# Side-chain replacements in a nanobody directed at a Bacteroidota phage protein

The site on this phage protein from a Bacteroidota bacterium posed a mixed chemical problem. Aromatic side chains offered surface to bury, but they lay among acidic residues and backbone groups that need polar partners once water is displaced.

Target sequence: MKQITIEKLKPGDQIFAFDWSLQKWIKCKVNQIEKYVITLENIEGNLKGFVFYEMPETLTNPDYYKQAG

Starting nanobody: QVQLVESGGGLVQAGGSLKVSCAASGRGFSLYYMAWFRQAPGKEREFVSGIDYRGDTHYADSVKGRFTISRDNTKNTVSLQMDSLKPEDTAVYYCAASTLRSLRPFRESLFQYWGQGTQVTVSS

Predicted complex (target, then binder):
Amino acid sequence: MKQITIEKLKPGDQIFAFDWSLQKWIKCKVNQIEKYVITLENIEGNLKGFVFYEMPETLTNPDYYKQAG
Amino acid sequence: QVQLVESGGGLVQAGGSLKVSCAASGRGFSLYYMAWFRQAPGKEREFVSGIDYRGDTHYADSVKGRFTISRDNTKNTVSLQMDSLKPEDTAVYYCAASTLRSLRPFRESLFQYWGQGTQVTVSS
Repeated sequence: MKQITIEKLKPGDQIFAFDWSLQKWIKCKVNQIEKYVITLENIEGNLKGFVFYEMPETLTNPDYYKQAG
Repeated sequence: QVQLVESGGGLVQAGGSLKVSCAASGRGFSLYYMAWFRQAPGKEREFVSGIDYRGDTHYADSVKGRFTISRDNTKNTVSLQMDSLKPEDTAVYYCAASTLRSLRPFRESLFQYWGQGTQVTVSS
């Protein structure tokens, strides 16, 4: 699993988001990419279907997000 | 998709303490940035305190050292312990939630979900 490169990210891509409460990496899907915000959706686990938002600079932090491979 | 309900407001003497709580219903509480805002009569609603999904806390300068925010992901609650209260703390206190997990600017426009507020009145 590798650090995310924003320039190569596209809608439909699957990535891992770290769930701090569960201490686990949870697979999510990129729904939309905008200049200042990226829309994500959990695709596994108890929160499957939950939509959330992230800033691009946080997506590149490997403590919080990683590419599936 | 989350509903927020505040409780614990009331009348308290200056120098006293009060704890307000916010109960969240719905999915994903553990992933939200949770915050307290307040609005005094005739003033704009202002940020008071926030706590992110990791538990890191943030405070407005006017309340640092006097207020403590905490969250309980098992009970889906966020609380604000308010100590050394002053008459200028009198306001309606609102619980708010943002789906932007790593929130840094504390503007009300970044929050999607709001409670109806609880009145805190500090008498001199």

All structures and reported effects on binding came from computation, with no experiment behind them. Residues were numbered sequentially along each chain, without an antibody numbering scheme.

Initially, the binder's CDR1 lay against target L47 and F50, CDR2 met target W20 and Y64, and CDR3 hydrogen-bonded to the strand carrying target Y53. Each candidate was made from the running best and displaced it only if predicted to bind better.

## Y32F and T99A

Binding was examined for the Y32F/T99A variant, and the predicted result was a loss relative to the running best. Binder Y32 had rested on target F50, while binder T99 had packed against target Y53 and paired with its backbone. No reliable pose emerged, and losing the tyrosine hydroxyl, shortening the threonine, or both could have been responsible.

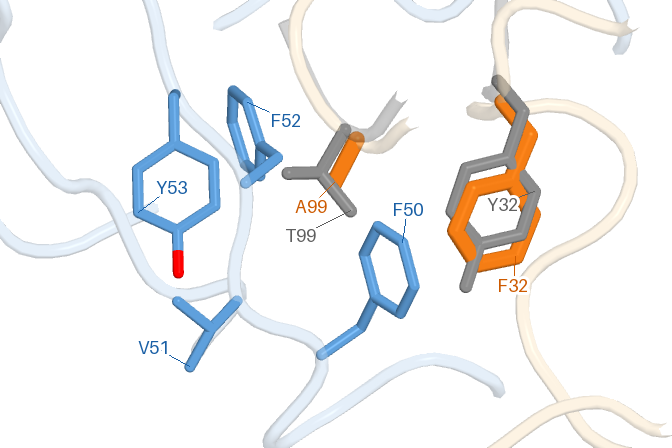
Y32F and T99A near target F50 and Y53, with old side chains gray, new ones orange and target residues blue. Here and below, any dashes link polar atoms that lie close in one sampled model; some don't hold up in repeat predictions, and the text doesn't count them.

## Y32R

The Y32R variant was predicted to be far less able to bind the target. A flexible, charged side chain replaced the CDR1 ring that had met target F50, and the complex could not be modelled with confidence. This single replacement suggested that arginine was a poor substitute for aromatic packing here.

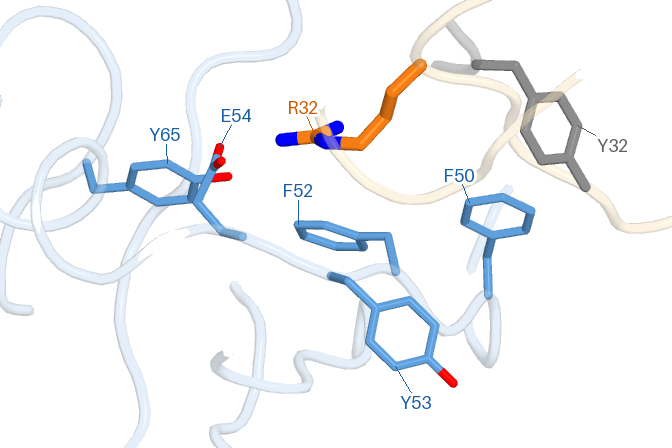
Y32R, overlaid on the earlier pose, near target F50 and F52.

## G28H and Y32R

In silico, G28H with Y32R sharply lowered affinity. Binder G28 had only grazed target L47 and F50. Adding histidine there did not restore a dependable pose, and its own effect was obscured by Y32R.

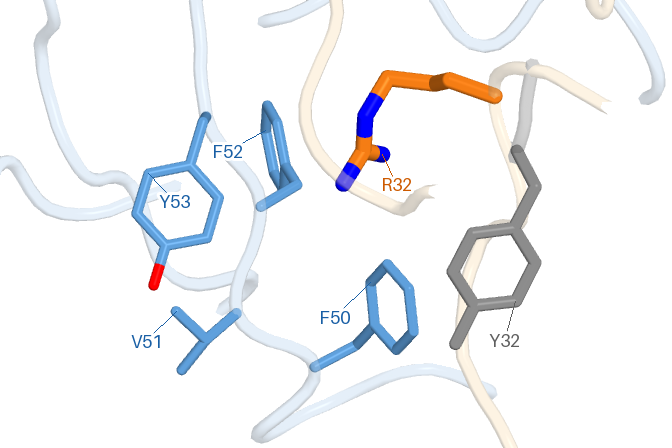
Y32R, overlaid on the earlier pose, beside target F50 through Y53.

## G28R and R101D

Computationally, the binder carrying G28R and R101D bound very unfavorably compared with the running best. Binder R101 had packed on target F52 and hydrogen-bonded to target Y65 and the backbones of F18 and Y53. Aspartate lacks arginine's reach and side-chain donors, a plausible reason why no convincing pose was found, although G28R may have contributed.

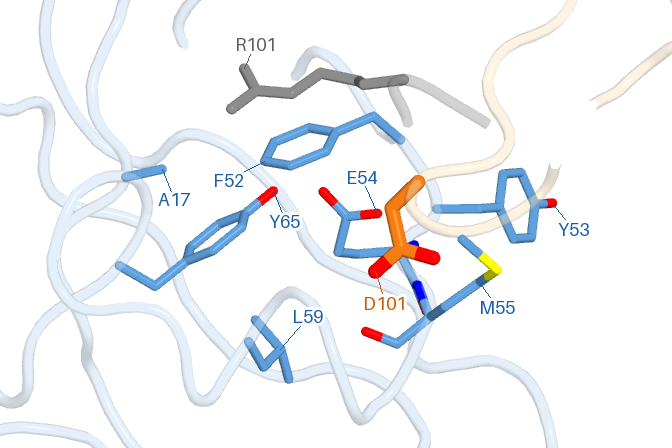
R101D, overlaid on the earlier pose, among target F52, E54 and Y65.

## Y32F and L100F

For the Y32F/L100F variant, the computed result was a loss in binding. Binder L100 in CDR3 had lain against target Y53 and E54, but the candidate's placement was too uncertain to assign new contacts. Both candidates containing Y32F had now fallen short, hinting at a role for the hydroxyl without isolating it.

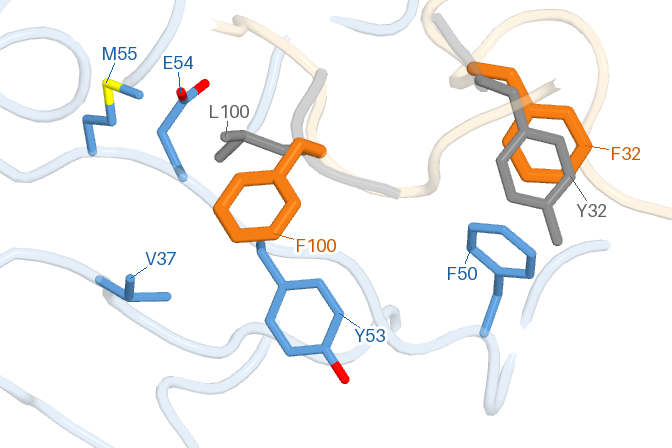
L100F and Y32F near target F50, Y53 and E54.

## T99L and F106Y

The T99L/F106Y variant was expected to bind about as well as the running best. Binder L99 preserved the backbone hydrogen bond and packing with target Y53 and also reached target F50. Binder position 106 made no lasting contact with either ring. The extra packing brought no net benefit in this pairing, which was not kept.

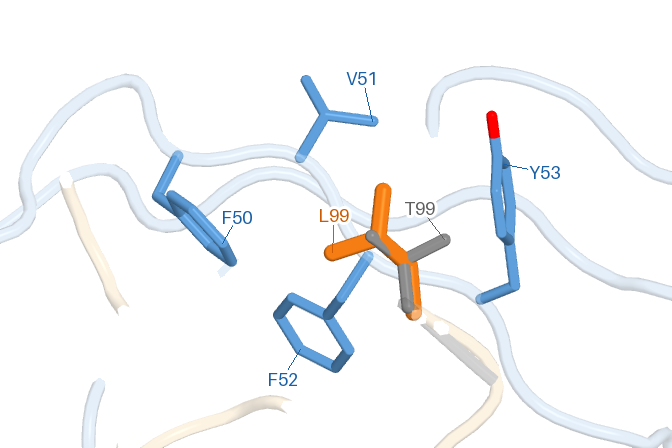
T99L beside target F50 and Y53.

## Y32S and R101K

Y32S with R101K greatly lowered affinity in silico, leaving no trustworthy pose. Serine removed the ring that had covered target F50. Lysine kept the charge at binder position 101 but lacked the branched guanidinium suited to bridging the target's F18 backbone and Y65. Either change could explain the loss.

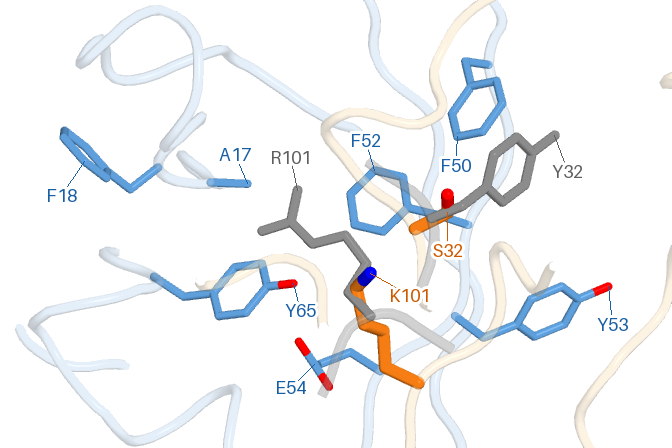
R101K and Y32S, overlaid on the earlier pose, near target F18, F50 and Y65.

## S30H and S102K

The binder carrying S30H and S102K compared unfavorably with the running best in computed binding. Binder S30 had brushed target S21, and binder S102 had hydrogen-bonded to target E54 while touching T58. Lysine might seem a natural partner for that glutamate, but no well-defined pose supported the pairing, and the histidine's role was unresolved.

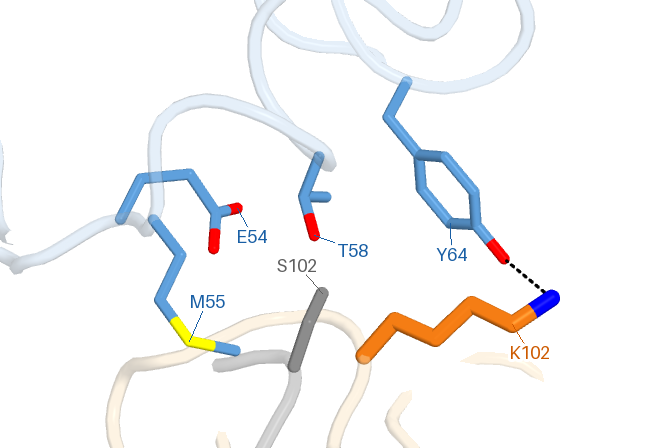
S102K near target E54 and T58.

## R27D and T99F

Modelled binding of the R27D/T99F variant showed a large loss. Binder R27 had hydrogen-bonded to the backbones of target N46 and K48 and packed on L47. Aspartate cannot donate to backbone carbonyls, and phenylalanine may have crowded the strand pairing at target Y53. Without a credible pose, these explanations remained tentative.

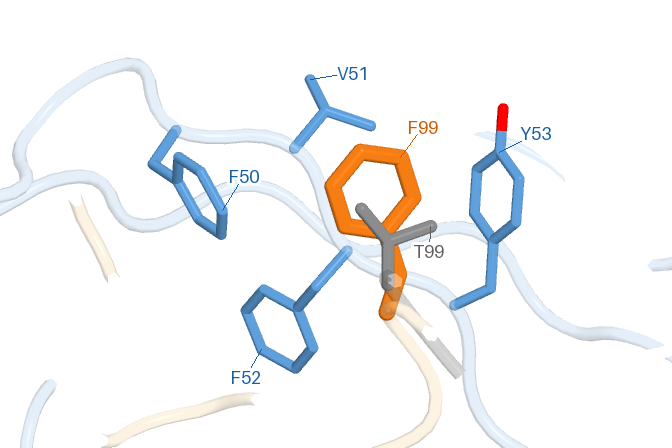
T99F beside target F50 and Y53.

## L31Y and L100H

The L31Y/L100H variant was predicted to be better able to bind, and it became the running best. Binder L31 had touched target L47 and F50. Tyrosine retained those contacts, extended to target F52, and packed against and hydrogen-bonded to target D19 and N42. A ring with a polar tip appeared well matched to this greasy patch with a polar edge.

Binder H100 stayed on target Y53 but left E54. Binder S102 gained target M55, while binder R101 lost its bond to the target's F18 backbone. The tyrosine offered the more evident explanation, but its contribution was not isolated.

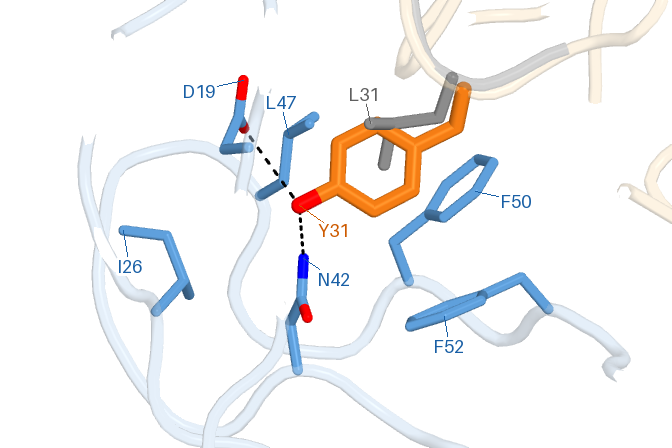
L31Y among target D19, N42, L47, F50 and F52.

## T99L and Q112D

In silico, T99L with Q112D raised affinity, and both were carried forward. Binder L99 again added packing on target F50 while holding the backbone bond to target Y53, and binder H100 now reached target V37. Neither glutamine nor aspartate at binder position 112 made steady contact. Since T99L had earlier appeared in a neutral candidate, the gain might have depended on Q112D or on the changed neighbors.

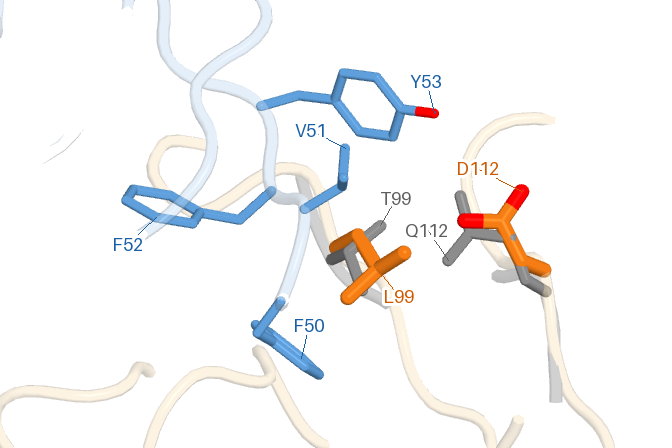
T99L and Q112D, with target F50 through Y53.

## Y53T and S102I

Computationally, the binder carrying Y53T and S102I bound favorably and became the running best. In CDR2, binder T53 still touched target W20, as the larger tyrosine had. Binder S102 had by then been hydrogen-bonding to target E54 and T58 and touching M55, whereas isoleucine packed on target W20 and Y64.

Binder R101 regained its bond to the target's F18 backbone but lost the backbone pairing with target Y53. Covering aromatic surface may have outweighed the lost polar contacts, possibly with threonine making room around the tryptophan.

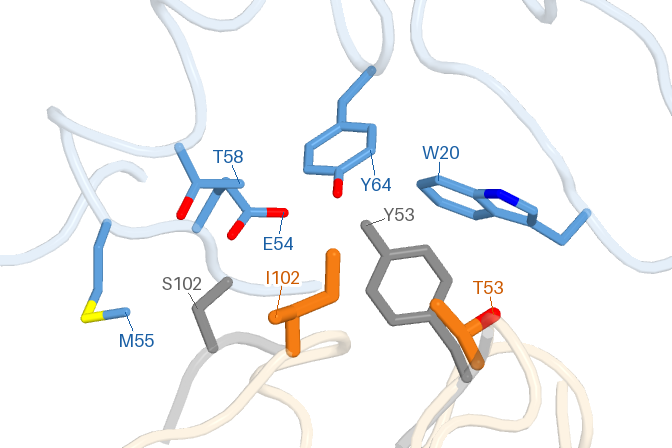
S102I and Y53T near target W20, E54, T58 and Y64.

## L99V and R101G

For the L99V/R101G variant, the predicted result was a large loss in binding, with no stable placement on the target. Valine shortened the side chain that had spanned target F50 and Y53. Glycine removed an arginine that had packed on target W20 and F52, formed a salt bridge with E54, and bonded to Y65 and the F18 backbone. That deletion was the likelier cause, though the two were not separated.

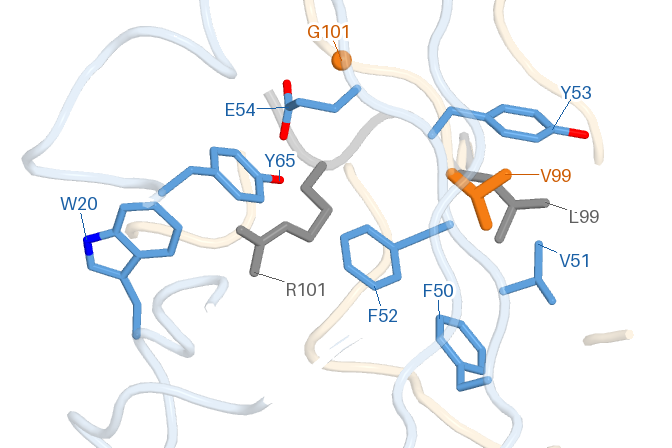
R101G and L99V, overlaid on the earlier pose, near target W20, F52, Y53 and Y65.

## R27M and D112M

The R27M/D112M variant was expected to be less able to bind. Binder M27 packed on target L47 and F50 but gave up arginine's bonds to the N46 and K48 backbones. Binder M112 packed on target Y53, which aspartate had only skimmed, and binder I102 shifted from target W20 and Y64 to T58. The new nonpolar contacts apparently did not repay these losses.

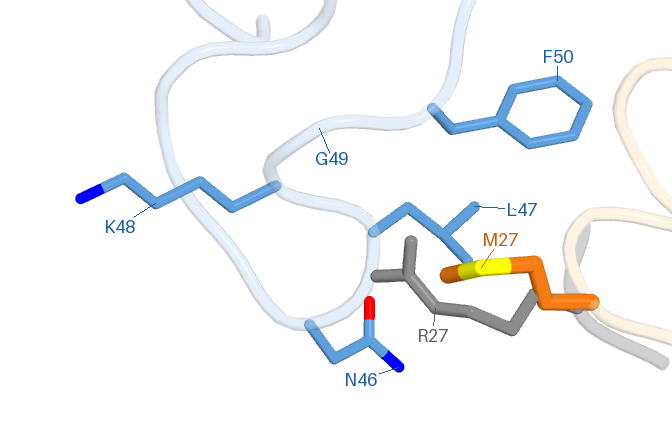
R27M beside the target's N46 to F50 segment.

## Y31L and H100L

In silico, restoring both original leucines through Y31L and H100L lowered affinity substantially. Binder L31 kept target L47 and F50 but lost F52 and the hydrogen bonds to D19 and N42. Binder L100 kept target Y53 and M55 and added E54. The contacts thus pointed toward the missing tyrosine, although the two positions had again changed together.

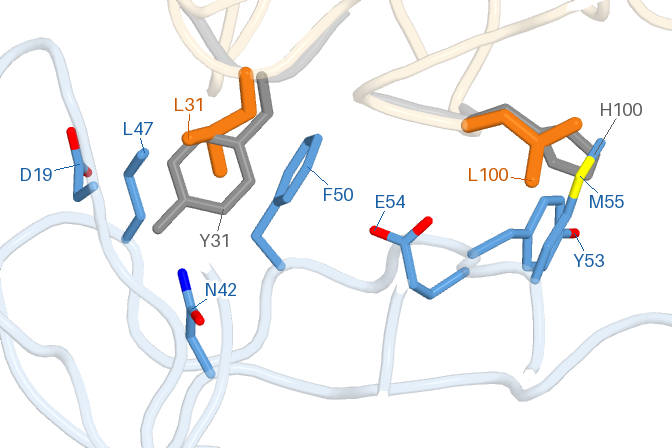
Y31L and H100L near target D19, N42, F50 and Y53.

## I102F

The binder carrying I102F was computed to bind comparably to the running best, so isoleucine stayed. Both side chains packed on target W20 and Y64, suggesting that this surface accepted aliphatic or aromatic cover without rewarding the larger ring.

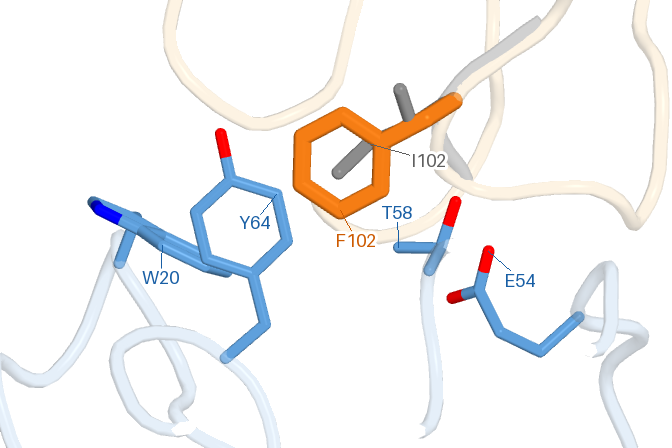
I102F near target W20 and Y64.

## P105E

The predicted result for P105E was a gain in binding, and the replacement was kept. Neither proline nor glutamate at this CDR3 position made persistent contact with the target, so the contacts did not explain the improvement. Altered loop conformation or charge was one possibility.

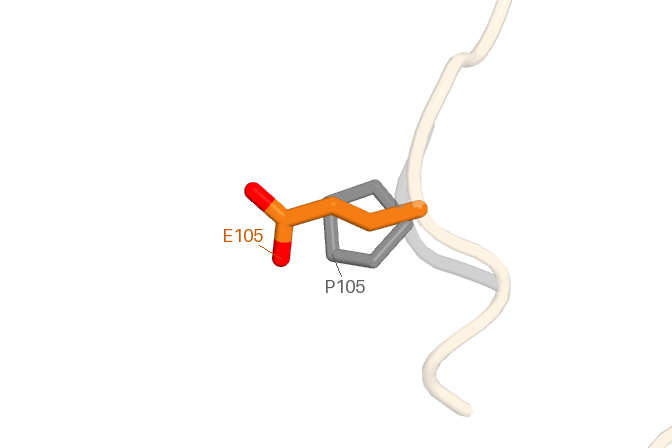
P105E, with no target residue close enough to be drawn.

## L99T and R104P

The L99T/R104P variant was predicted to be much less able to bind. Binder T99 retained leucine's packing and backbone bond with target Y53. Binder R104 had formed a salt bridge with target E57 and a hydrogen bond to T58, whereas proline merely touched target M55. Binder I102 gained contact with target T58. Losing arginine's polar interactions, perhaps with stiffening of the loop, seemed the likelier cause, but L99T could have contributed.

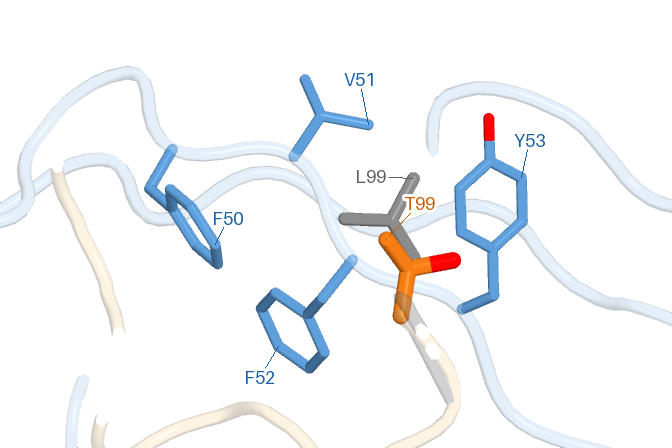
L99T beside target F50 and Y53.

## The final design and the target's preferences

The best design carried L31Y, Y53T, T99L, L100H, S102I, P105E and Q112D. It was predicted to bind far better than the starting nanobody, with a confidently modelled interface.

Final sequence: QVQLVESGGGLVQAGGSLKVSCAASGRGFSYYYMAWFRQAPGKEREFVSGIDTRGDTHYADSVKGRFTISRDNTKNTVSLQMDSLKPEDTAVYYCAASLHRILREFRESLFDYWGQGTQVTVSS

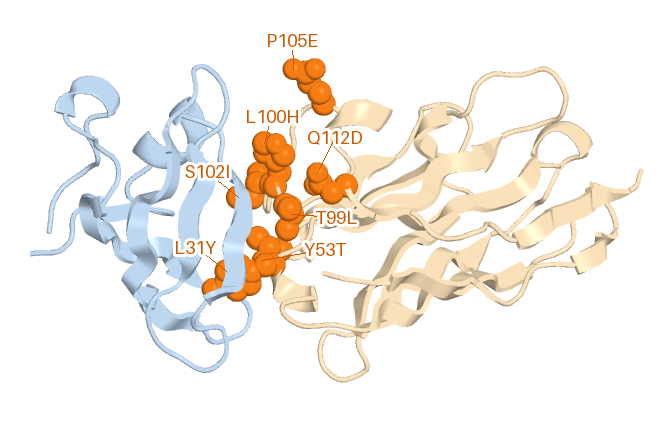
The final complex, with the target pale blue, the binder pale orange and side chains that differ from the start as orange spheres.

The predictions favored nonpolar cover for the target's aromatic residues, combined with well-placed hydrogen bonds. In CDR1, this meant tyrosine at binder position 31, spanning target F50 and F52 and reaching D19 and N42, and tyrosine at 32 against target F50. In CDR3, binder L99 paired with the backbone of target Y53, and binder H100 covered target V37, Y53 and M55. Target W20 and Y64 accepted isoleucine or phenylalanine at binder position 102, with binder T53 and R54 nearby.

The favored design also retained arginine at binder position 27 for the target's N46 and K48 backbones, at 101 for the F18 backbone and Y65, and at 104 for E57 and T58. Acidic residues at binder positions 105 and 112 accompanied predicted gains without clear contacts to account for them. Although most replacements were tested in pairs, the predictions argued against removing those arginines, returning positions 31 and 100 to leucine, or replacing binder Y32, most clearly with arginine.